# Mutating a helical minibinder against a Ruminiclostridium kinase

The target was a serine/threonine protein kinase from Ruminiclostridium, possibly a single domain of the full protein. Its binding site spanned helices, strands and loops, mixing aromatic and aliphatic side chains with acidic residues and lysines.

Target sequence: MGYDYNKIILNIKNGKHSRLGIGSSRIVYDLNDGFVVKIAKDIRGIFQNEAEHKTYLSHKSVLFAEVIDISEDNRFLIMPKAERIKNINTVLRYYRVKSIKSLFYKDKLIISDIHENNLSRNDLYRVSSWGLINNVPLIIDYGLTHNIFKKFYGYNRFFKKYKPIHYF

Starting binder: MSLAALMVAQAALRPALIAVNFALDDNRRRRRRSSSDDDDDDDDDDDDDDDGGGDDGRLRELLDKLQSQNRALRPAIRAAAIRRSRQ

Predicted starting complex, target first:
């Protein structure tokens, strides 16, 4: 039995969960218990939640943040709350590497995970894909696979509109 | 065990997993002598004394133990998080 996502929606409506961030495809709310929920804004967020969950189920590297729960319709994904990293050097100093590329070379398991899950290395190089969970820098945003990027974020991204999902 | 205690345990375990995995990778690099050579680390030149064939065995055993502990923590944290969310 998973999270009660109807309760989460009600709590958001009643102002009990602070909004931590809004991306192109998902909104992140603080559940006030050390976890966050990533809520799909539209079909793009559903695919990205699904991709994060699939990667989590198959991964070998310890660099990925946990996926605690996902709703059956992939609209909601629960992850530990991360503190924002402002400078990629926070990650580089922690792991004693000169670049994220060097980090991935040292953790060879993540290279296999990236390949098997069709993840975008360029997306994972971005500081916004990382966060601090209990002072450990981990990848917290890994749902944007090459297939999803090609489908929704290609050259024509600015000309496409996506129907919002209504949660009330 | 409480969710807070489980989260503290995982926070301690994760850096240890990472450190052991990197130590194993450093040992492999010293043995294989990559000709490709983005190595501007000078320290792998200088360790004639102890490449740690036996150290690799102990590090792999430690890695296996830490991975097993981490695998056990995941469902416990999930169950505790779900239980708290329903209170």
């Amino acid at each position: 039995m998973g999270y009660d996502y109807n309760k989460i929606i009600l709590n958001i409506k009643n102002g009990k969960h602070s909004r931590l961030g809004i991306g192109s495809s998902r909104i992140v709310y603080d559940l006030n218990d050390g976890f966050v929920v990533k809520i799909a804004k539209d079909i793009r967020g559903i695919f990205q939640n699904e991709a994060e969950h699939k990667t989590y189920l198959s991964h070998k590297s310890v660099l990925f943040a946990e996926v605690i729960d996902i709703s059956e319709d992939n609209r909601f994904l629960i992850m530990p709350k991360a503190e924002r990293i402002k400078n990629i050097n926070t990650v580089l100093r922690y792991y004693r590497v000169k670049s994220i590329k060097s980090l991935f070379y040292k953790d060879k398991l993540i290279i296999s995970d990236i390949h098997e899950n069709n993840l975008s290395r360029n997306d994972l190089y971005r500081v916004s894909s990382w966060g601090l969970i209990n002072n450990v820098p981990l990848i917290i945003d890994y749902g944007l696979t090459h297939n999803i990027f090609k489908k929704f974020y290609g050259y024509n991204r600015f000309f496409k509109k996506y129907k919002p999902i209504h949660y009330f | 065990m409480s969710l807070a205690a489980l989260m503290v345990a995982q926070a301690a375990l994760r850096p240890a997993l990472i450190a052991v995995n990197f130590a194993l990778d450093d040992n492999r690099r010293r043995r294989r002598r990559s000709s490709s050579d983005d190595d501007d680390d000078d320290d792998d030149d200088d360790d004639d004394d102890d490449d740690g064939g036996g150290d690799d065995g102990r590090l792999r055993e430690l890695l296996d133990k830490l991975q097993s502990q981490n695998r056990a923590l995941r469902p416990a944290i999930r169950a505790a998080a779900i239980r708290r969310s329903r209170q």

The 87-residue binder met this site with two helices joined by an aspartate-rich loop. Helix 1 ran from target Phe35 past Val62 to Lys106, while helix 2 passed target Glu66 and ended beside the target's N-terminus.

All structures and binding outcomes described here were computed, and none was measured. Each step was compared with the reference, meaning the best design up to that point.

## Step 1: Arg84 to Lys and Ser85 to Val

Mutating Arg84 to Lys and Ser85 to Val, at the end of helix 2, was predicted to be very harmful. Lys84 lay more fully against target Asp33, and Val85 kept serine's contact with target Tyr3 while reaching Ile8. Contacts also formed elsewhere, but binder Leu17 left target Val62, and binder Arg78 lost its hydrogen bond to the backbone of target Ile68. Those losses may have outweighed the gains, and the starting design remained the reference.

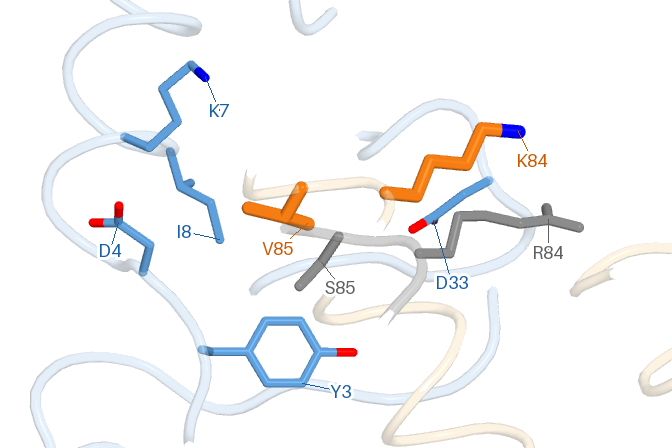
Arg84 to Lys and Ser85 to Val near target Tyr3, Ile8 and Asp33, with old side chains gray, new ones orange and target residues blue. These views use one predicted model apiece and draw its polar contacts as dashes; only those that persist from model to model count as bonds in the text.

## Step 2: Met7 to Ile and Pro15 to Asn

In helix 1, Met7 to Ile with Pro15 to Asn was predicted to be neutral and was not kept. Isoleucine gave up methionine's contact with target Phe35 and only grazed Asn134, while Asn15 gained a hydrogen bond to target Tyr94. The salt bridge from binder Arg74 to target Glu66 also disappeared. Gains and losses may have roughly cancelled.

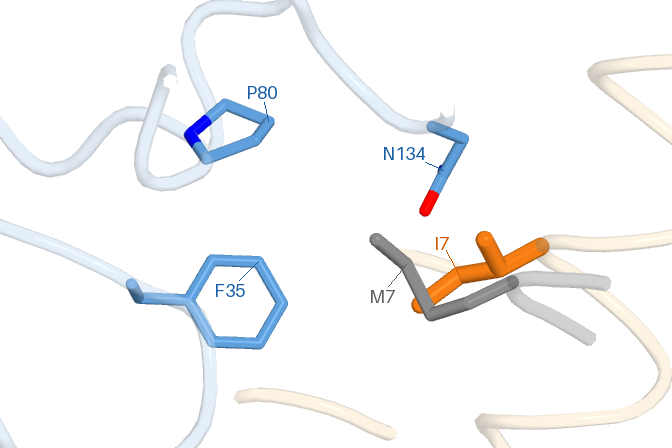
Met7 to Ile, with target Phe35, Pro80 and Asn134.

## Step 3: Gln10 to Thr and Ala11 to Gln

The helix 1 pair Gln10 to Thr and Ala11 to Gln scored below the reference and was dropped. Gln10 had hydrogen-bonded to target Glu66, which the shorter threonine hardly reached. Gln11 rested against target Asn134, as alanine had. Binder Arg74 also lost its salt bridge to Glu66, so poorer pairing with this carboxylate was a plausible cause, although neither mutation was tested alone.

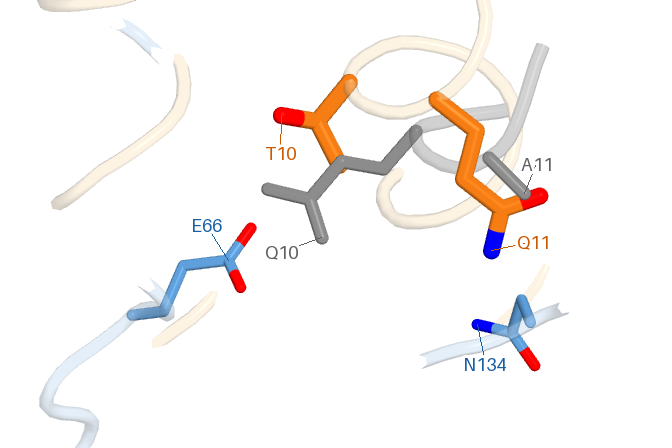
Gln10 to Thr and Ala11 to Gln, with target Glu66 and Asn134.

## Step 4: Arg14 to Thr

Arg14 to Thr, in the middle of helix 1, was predicted to be beneficial, and this design became the reference. Arginine had formed a salt bridge with target Glu66, hydrogen-bonded to the backbone of Val62 and Phe64, and touched Leu138. Threonine instead nestled against target Val62 and Val136.

Nearby, binder Pro15 gained contact with target Tyr94, and binder Ile18 with target Leu63 and Asp107. The smaller side chain probably let the helix settle onto this largely nonpolar patch. Burying a charge means stripping away water, a cost that even good hydrogen bonds may not repay.

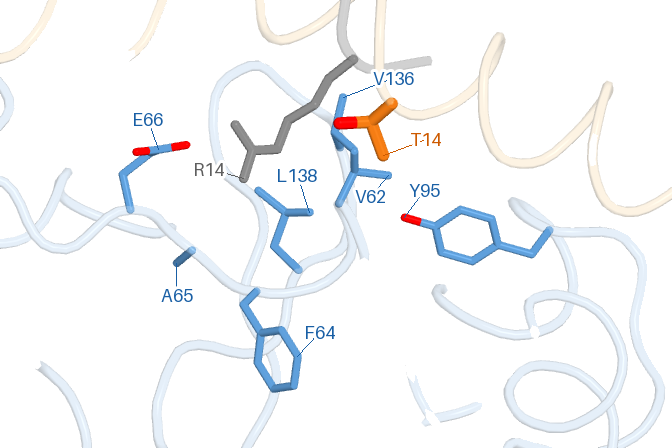
Arg14 to Thr, with target Val62, Phe64, Glu66, Val136 and Leu138.

## Step 5: Met7 to Leu and Gln67 to Arg

Combining Met7 to Leu in helix 1 with Gln67 to Arg in helix 2 was computed to be strongly unfavorable, and both were discarded. Methionine had lain against target Phe35 and Pro80, whereas leucine only brushed Phe35 and Asn134. Position 67 stayed at the fringe of target Leu109. Lost packing may have contributed, but step 2 had tolerated a similar loss, so the size of the drop was unexplained.

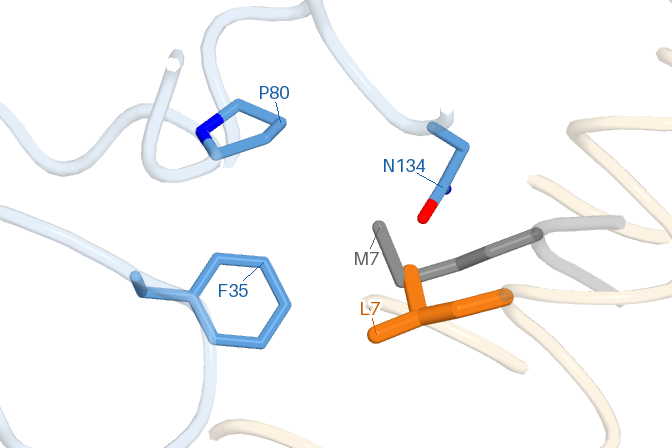
Met7 to Leu, with target Phe35, Pro80 and Asn134.

## Step 6: Asp25 to Phe

Late in helix 1, Asp25 to Phe was expected to hurt and was not adopted. Aspartate had lightly touched target Lys106 and Lys108, while phenylalanine found no lasting partner. Binder Pro15 also left target Tyr94, and binder Phe22 left target Val97. The mutation apparently removed a complementary charge without supplying packing in return.

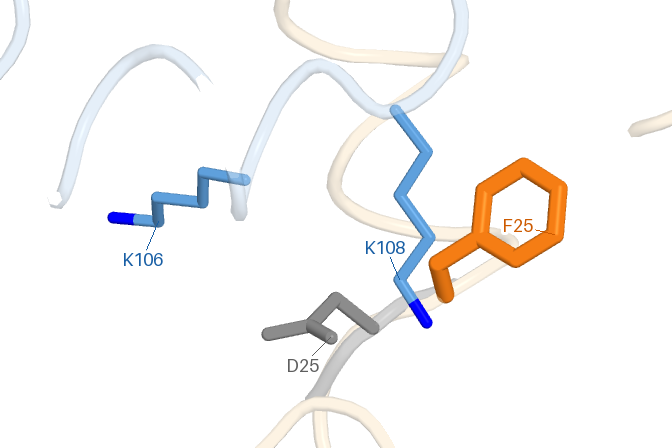
Asp25 to Phe, with target Lys106 and Lys108.

## Step 7: Leu3 to Val

Shortening Leu3 to Val, at the start of helix 1, was predicted to be harmless, and the reference stood. Valine still reached target Phe35, suggesting that a smaller aliphatic group could serve against this ring. Binder Met7 lost its own Phe35 contact, while binder Arg84 gained a salt bridge to target Asp33.

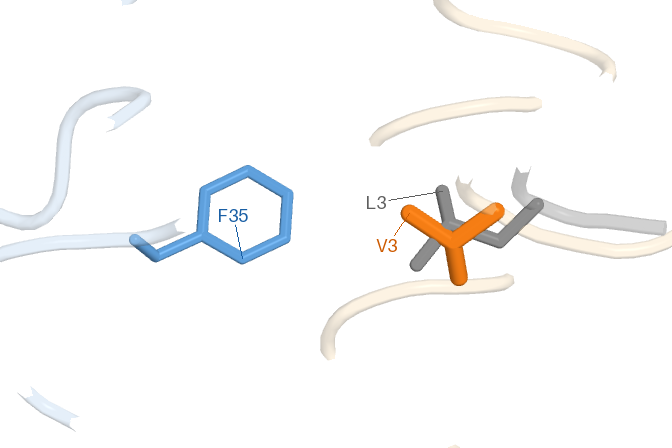
Leu3 to Val, with target Phe35.

## Step 8: Leu3 to Lys and Pro15 to Trp

With Leu3 to Lys and Pro15 to Trp in helix 1, the design scored far below the reference and was set aside. Leu3 had contacted target Phe35, and Pro15 target Tyr94, but the mutant could not be placed reliably on the target. A charge at a nonpolar contact or a bulky ring at a close one might have been responsible, though there were no trustworthy new contacts to show this.

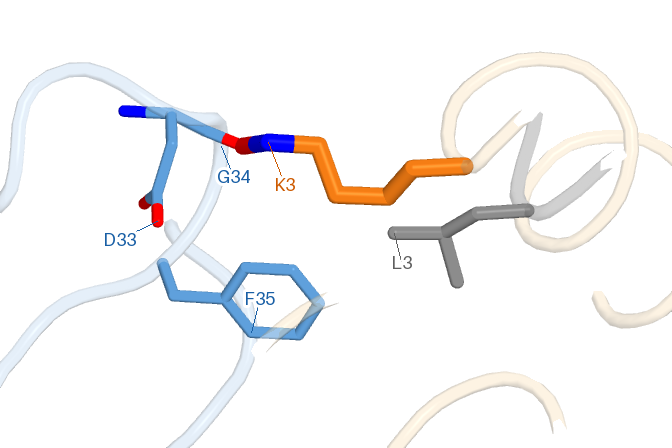
Leu3 to Lys, with target Asp33, Gly34 and Phe35.

## Step 9: Ile77 to Met

Ile77 to Met, in helix 2, was predicted to be strongly deleterious, so isoleucine stayed. It had only skimmed target Ile68, and methionine made no persistent contact. On the other helix, binder Met7 lost target Pro80 and binder Ile18 lost target Asp107. Ile77 may have helped position the helices, since its direct contact did not explain so large an effect.

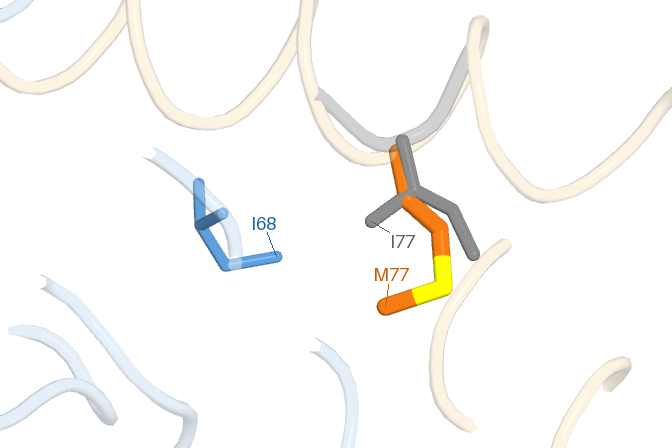
Ile77 to Met, with target Ile68.

## Step 10: Asn21 to Gln and Asn70 to His

Together, Asn21 to Gln in helix 1 and Asn70 to His in helix 2 were computed to be favorable, and both joined Thr14 in the new reference. Gln21 preserved the hydrogen bond to target Asp107 with a longer side chain. His70 lay against target Val62, which asparagine had scarcely reached. Better coverage of that valine was a reasonable explanation, but neither mutation could be credited separately.

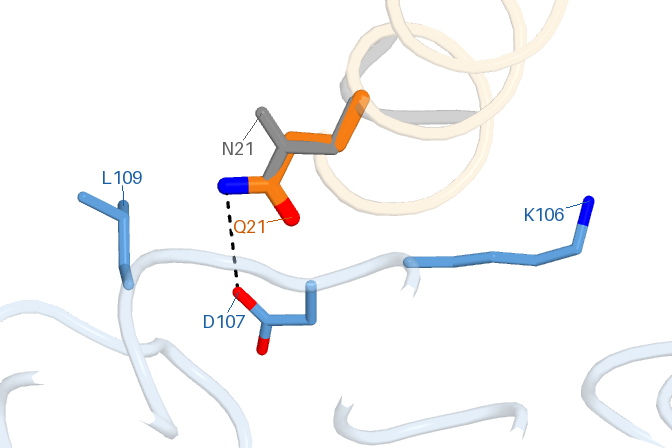
Asn21 to Gln, with target Lys106, Asp107 and Leu109.

## Step 11: Ile82 to Asn and Arg86 to Thr

At the end of helix 2, Ile82 to Asn with Arg86 to Thr was expected to hurt badly and was rejected. Isoleucine had covered target Gly2 and Tyr3, but asparagine retained only Gly2. Arginine had touched target Met1 and hydrogen-bonded to the Gly2 backbone, whereas threonine merely grazed Gly2. The pair probably loosened the modelled hold on the target's N-terminus.

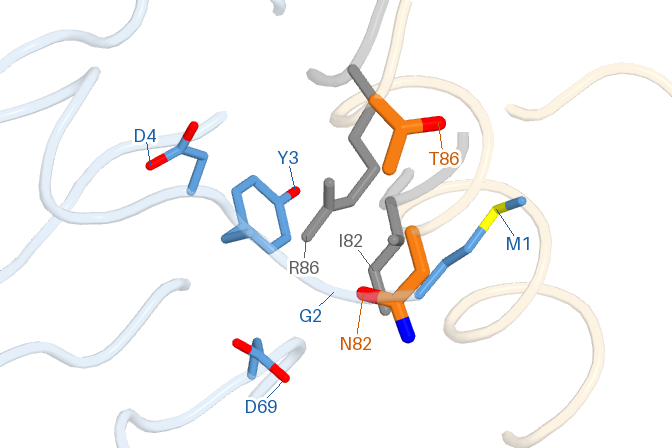
Ile82 to Asn and Arg86 to Thr, with target Met1, Gly2 and Tyr3.

## Step 12: Leu3 to Phe and Arg29 to Glu

Leu3 to Phe and Arg29 to Glu, at opposite ends of helix 1, were jointly predicted to be very harmful and were not retained. Phe3 still contacted target Phe35, but binder Met7 lost both Phe35 and Pro80, perhaps crowded out by the larger ring. Arg29 had sat near the like charge of target Lys106, yet glutamate formed no salt bridge in its place.

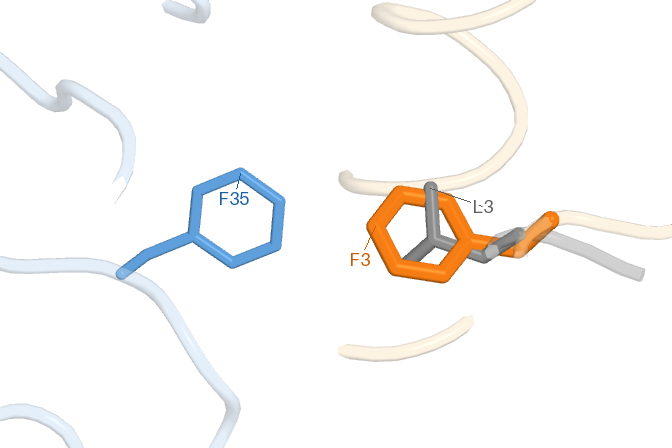
Leu3 to Phe, with target Phe35.

## Step 13: Asp44 to Met

The loop mutation Asp44 to Met was predicted to be neutral and was not carried forward. Neither side chain engaged the target consistently, which probably explained why exchanging a charge for a nonpolar group mattered little.

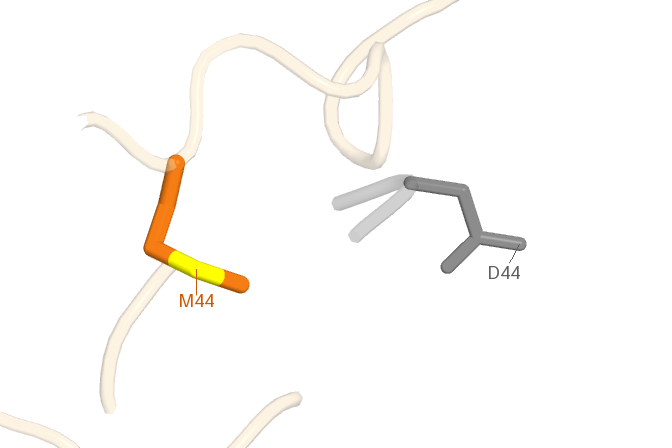
Asp44 to Met, with the old binder overlaid on the new pose and no target residue near enough to draw.

## Step 14: Thr14 to Ala and Ile18 to Pro

Changing Thr14 to Ala and Ile18 to Pro, midway along helix 1, was computed to be highly unfavorable, leaving the reference unchanged. Alanine kept only a trace of threonine's contact with target Val62 and Val136. Ile18 had touched target Val62, Leu63, Tyr95 and Asp107, but proline retained just Tyr95. Proline also lacks a backbone amide hydrogen and may have distorted the helix, although the effects of the mutations could not be separated.

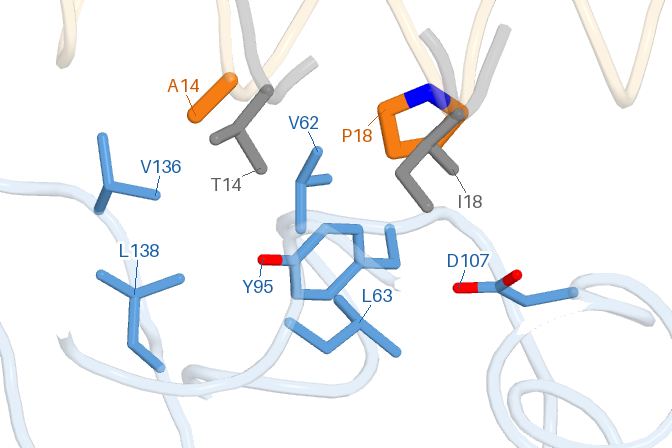
Thr14 to Ala and Ile18 to Pro, with target Val62, Leu63, Tyr95, Asp107 and Val136.

## Step 15: Ala4 to Lys

Early in helix 1, Ala4 to Lys scored about level with the reference and was not kept. Neither residue had a stable target contact, so the added charge was probably accommodated in solvent.

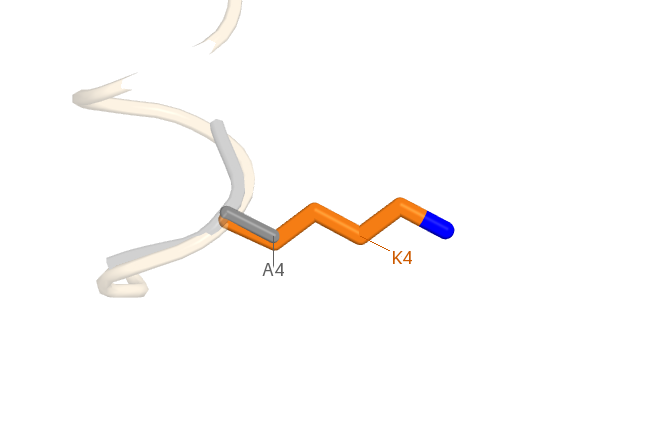
Ala4 to Lys, with no target residue near enough to draw.

## Step 16: Asp25 to Phe

Repeated on the reference carrying Gln21 and His70, Asp25 to Phe was predicted to be neutral, and aspartate stayed. Here aspartate had formed a salt bridge with target Lys106, while phenylalanine lay against target Tyr105 and Lys106. Unlike in step 6, the ring found packing that may have offset the lost charge, suggesting that its effect depended on the surrounding design.

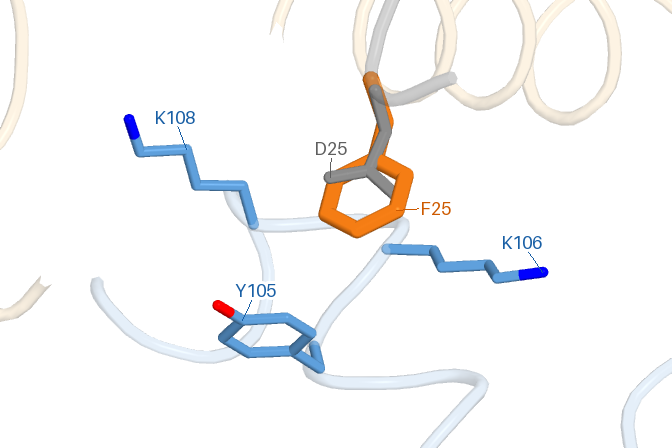
Asp25 to Phe, with target Tyr105, Lys106 and Lys108.

## The final design

The best design came from step 10 and carried Arg14 to Thr, Asn21 to Gln and Asn70 to His. It scored far above the start, and its interface was predicted with confidence.

Final binder: MSLAALMVAQAALTPALIAVQFALDDNRRRRRRSSSDDDDDDDDDDDDDDDGGGDDGRLRELLDKLQSQHRALRPAIRAAAIRRSRQ

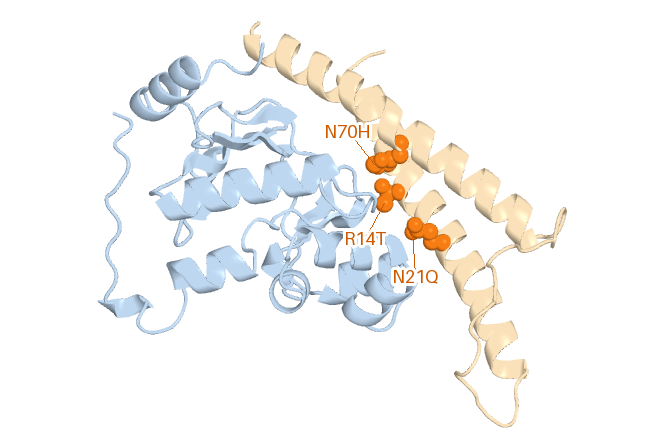
The final complex, with the target pale blue, the binder pale orange and side chains differing from the start as orange spheres.

## What this target wants from a binder

The predictions favored close packing around target Val62. The clearest evidence was for compact threonine over arginine at binder position 14, alongside nonpolar Leu17 and Ile18. His70 on the same patch and Gln21, donating a hydrogen bond to target Asp107, were favored as a pair.

At target Phe35, the preferred design used aliphatic Leu3, where valine was tolerated, and flexible Met7. Binder Gln10 and Arg74 gave target Glu66 polar partners, while nonpolar Ile82 and long, hydrogen-bonding Arg86 held the target's N-terminus. Binder Phe22 covered target Val97 and Leu103, and binder Arg78 paired with target Asp69, though these, like Arg74, were never mutated.

The predictions argued against methionine at 77 and against paired changes that stripped packing from 14 and 18, shortened the reach of 10 or 86, or placed charge or bulk at 3 and 15. Phenylalanine at 25 offered no advantage over aspartate, and the mutations away from the interface, at 4 and 44, brought no predicted gain.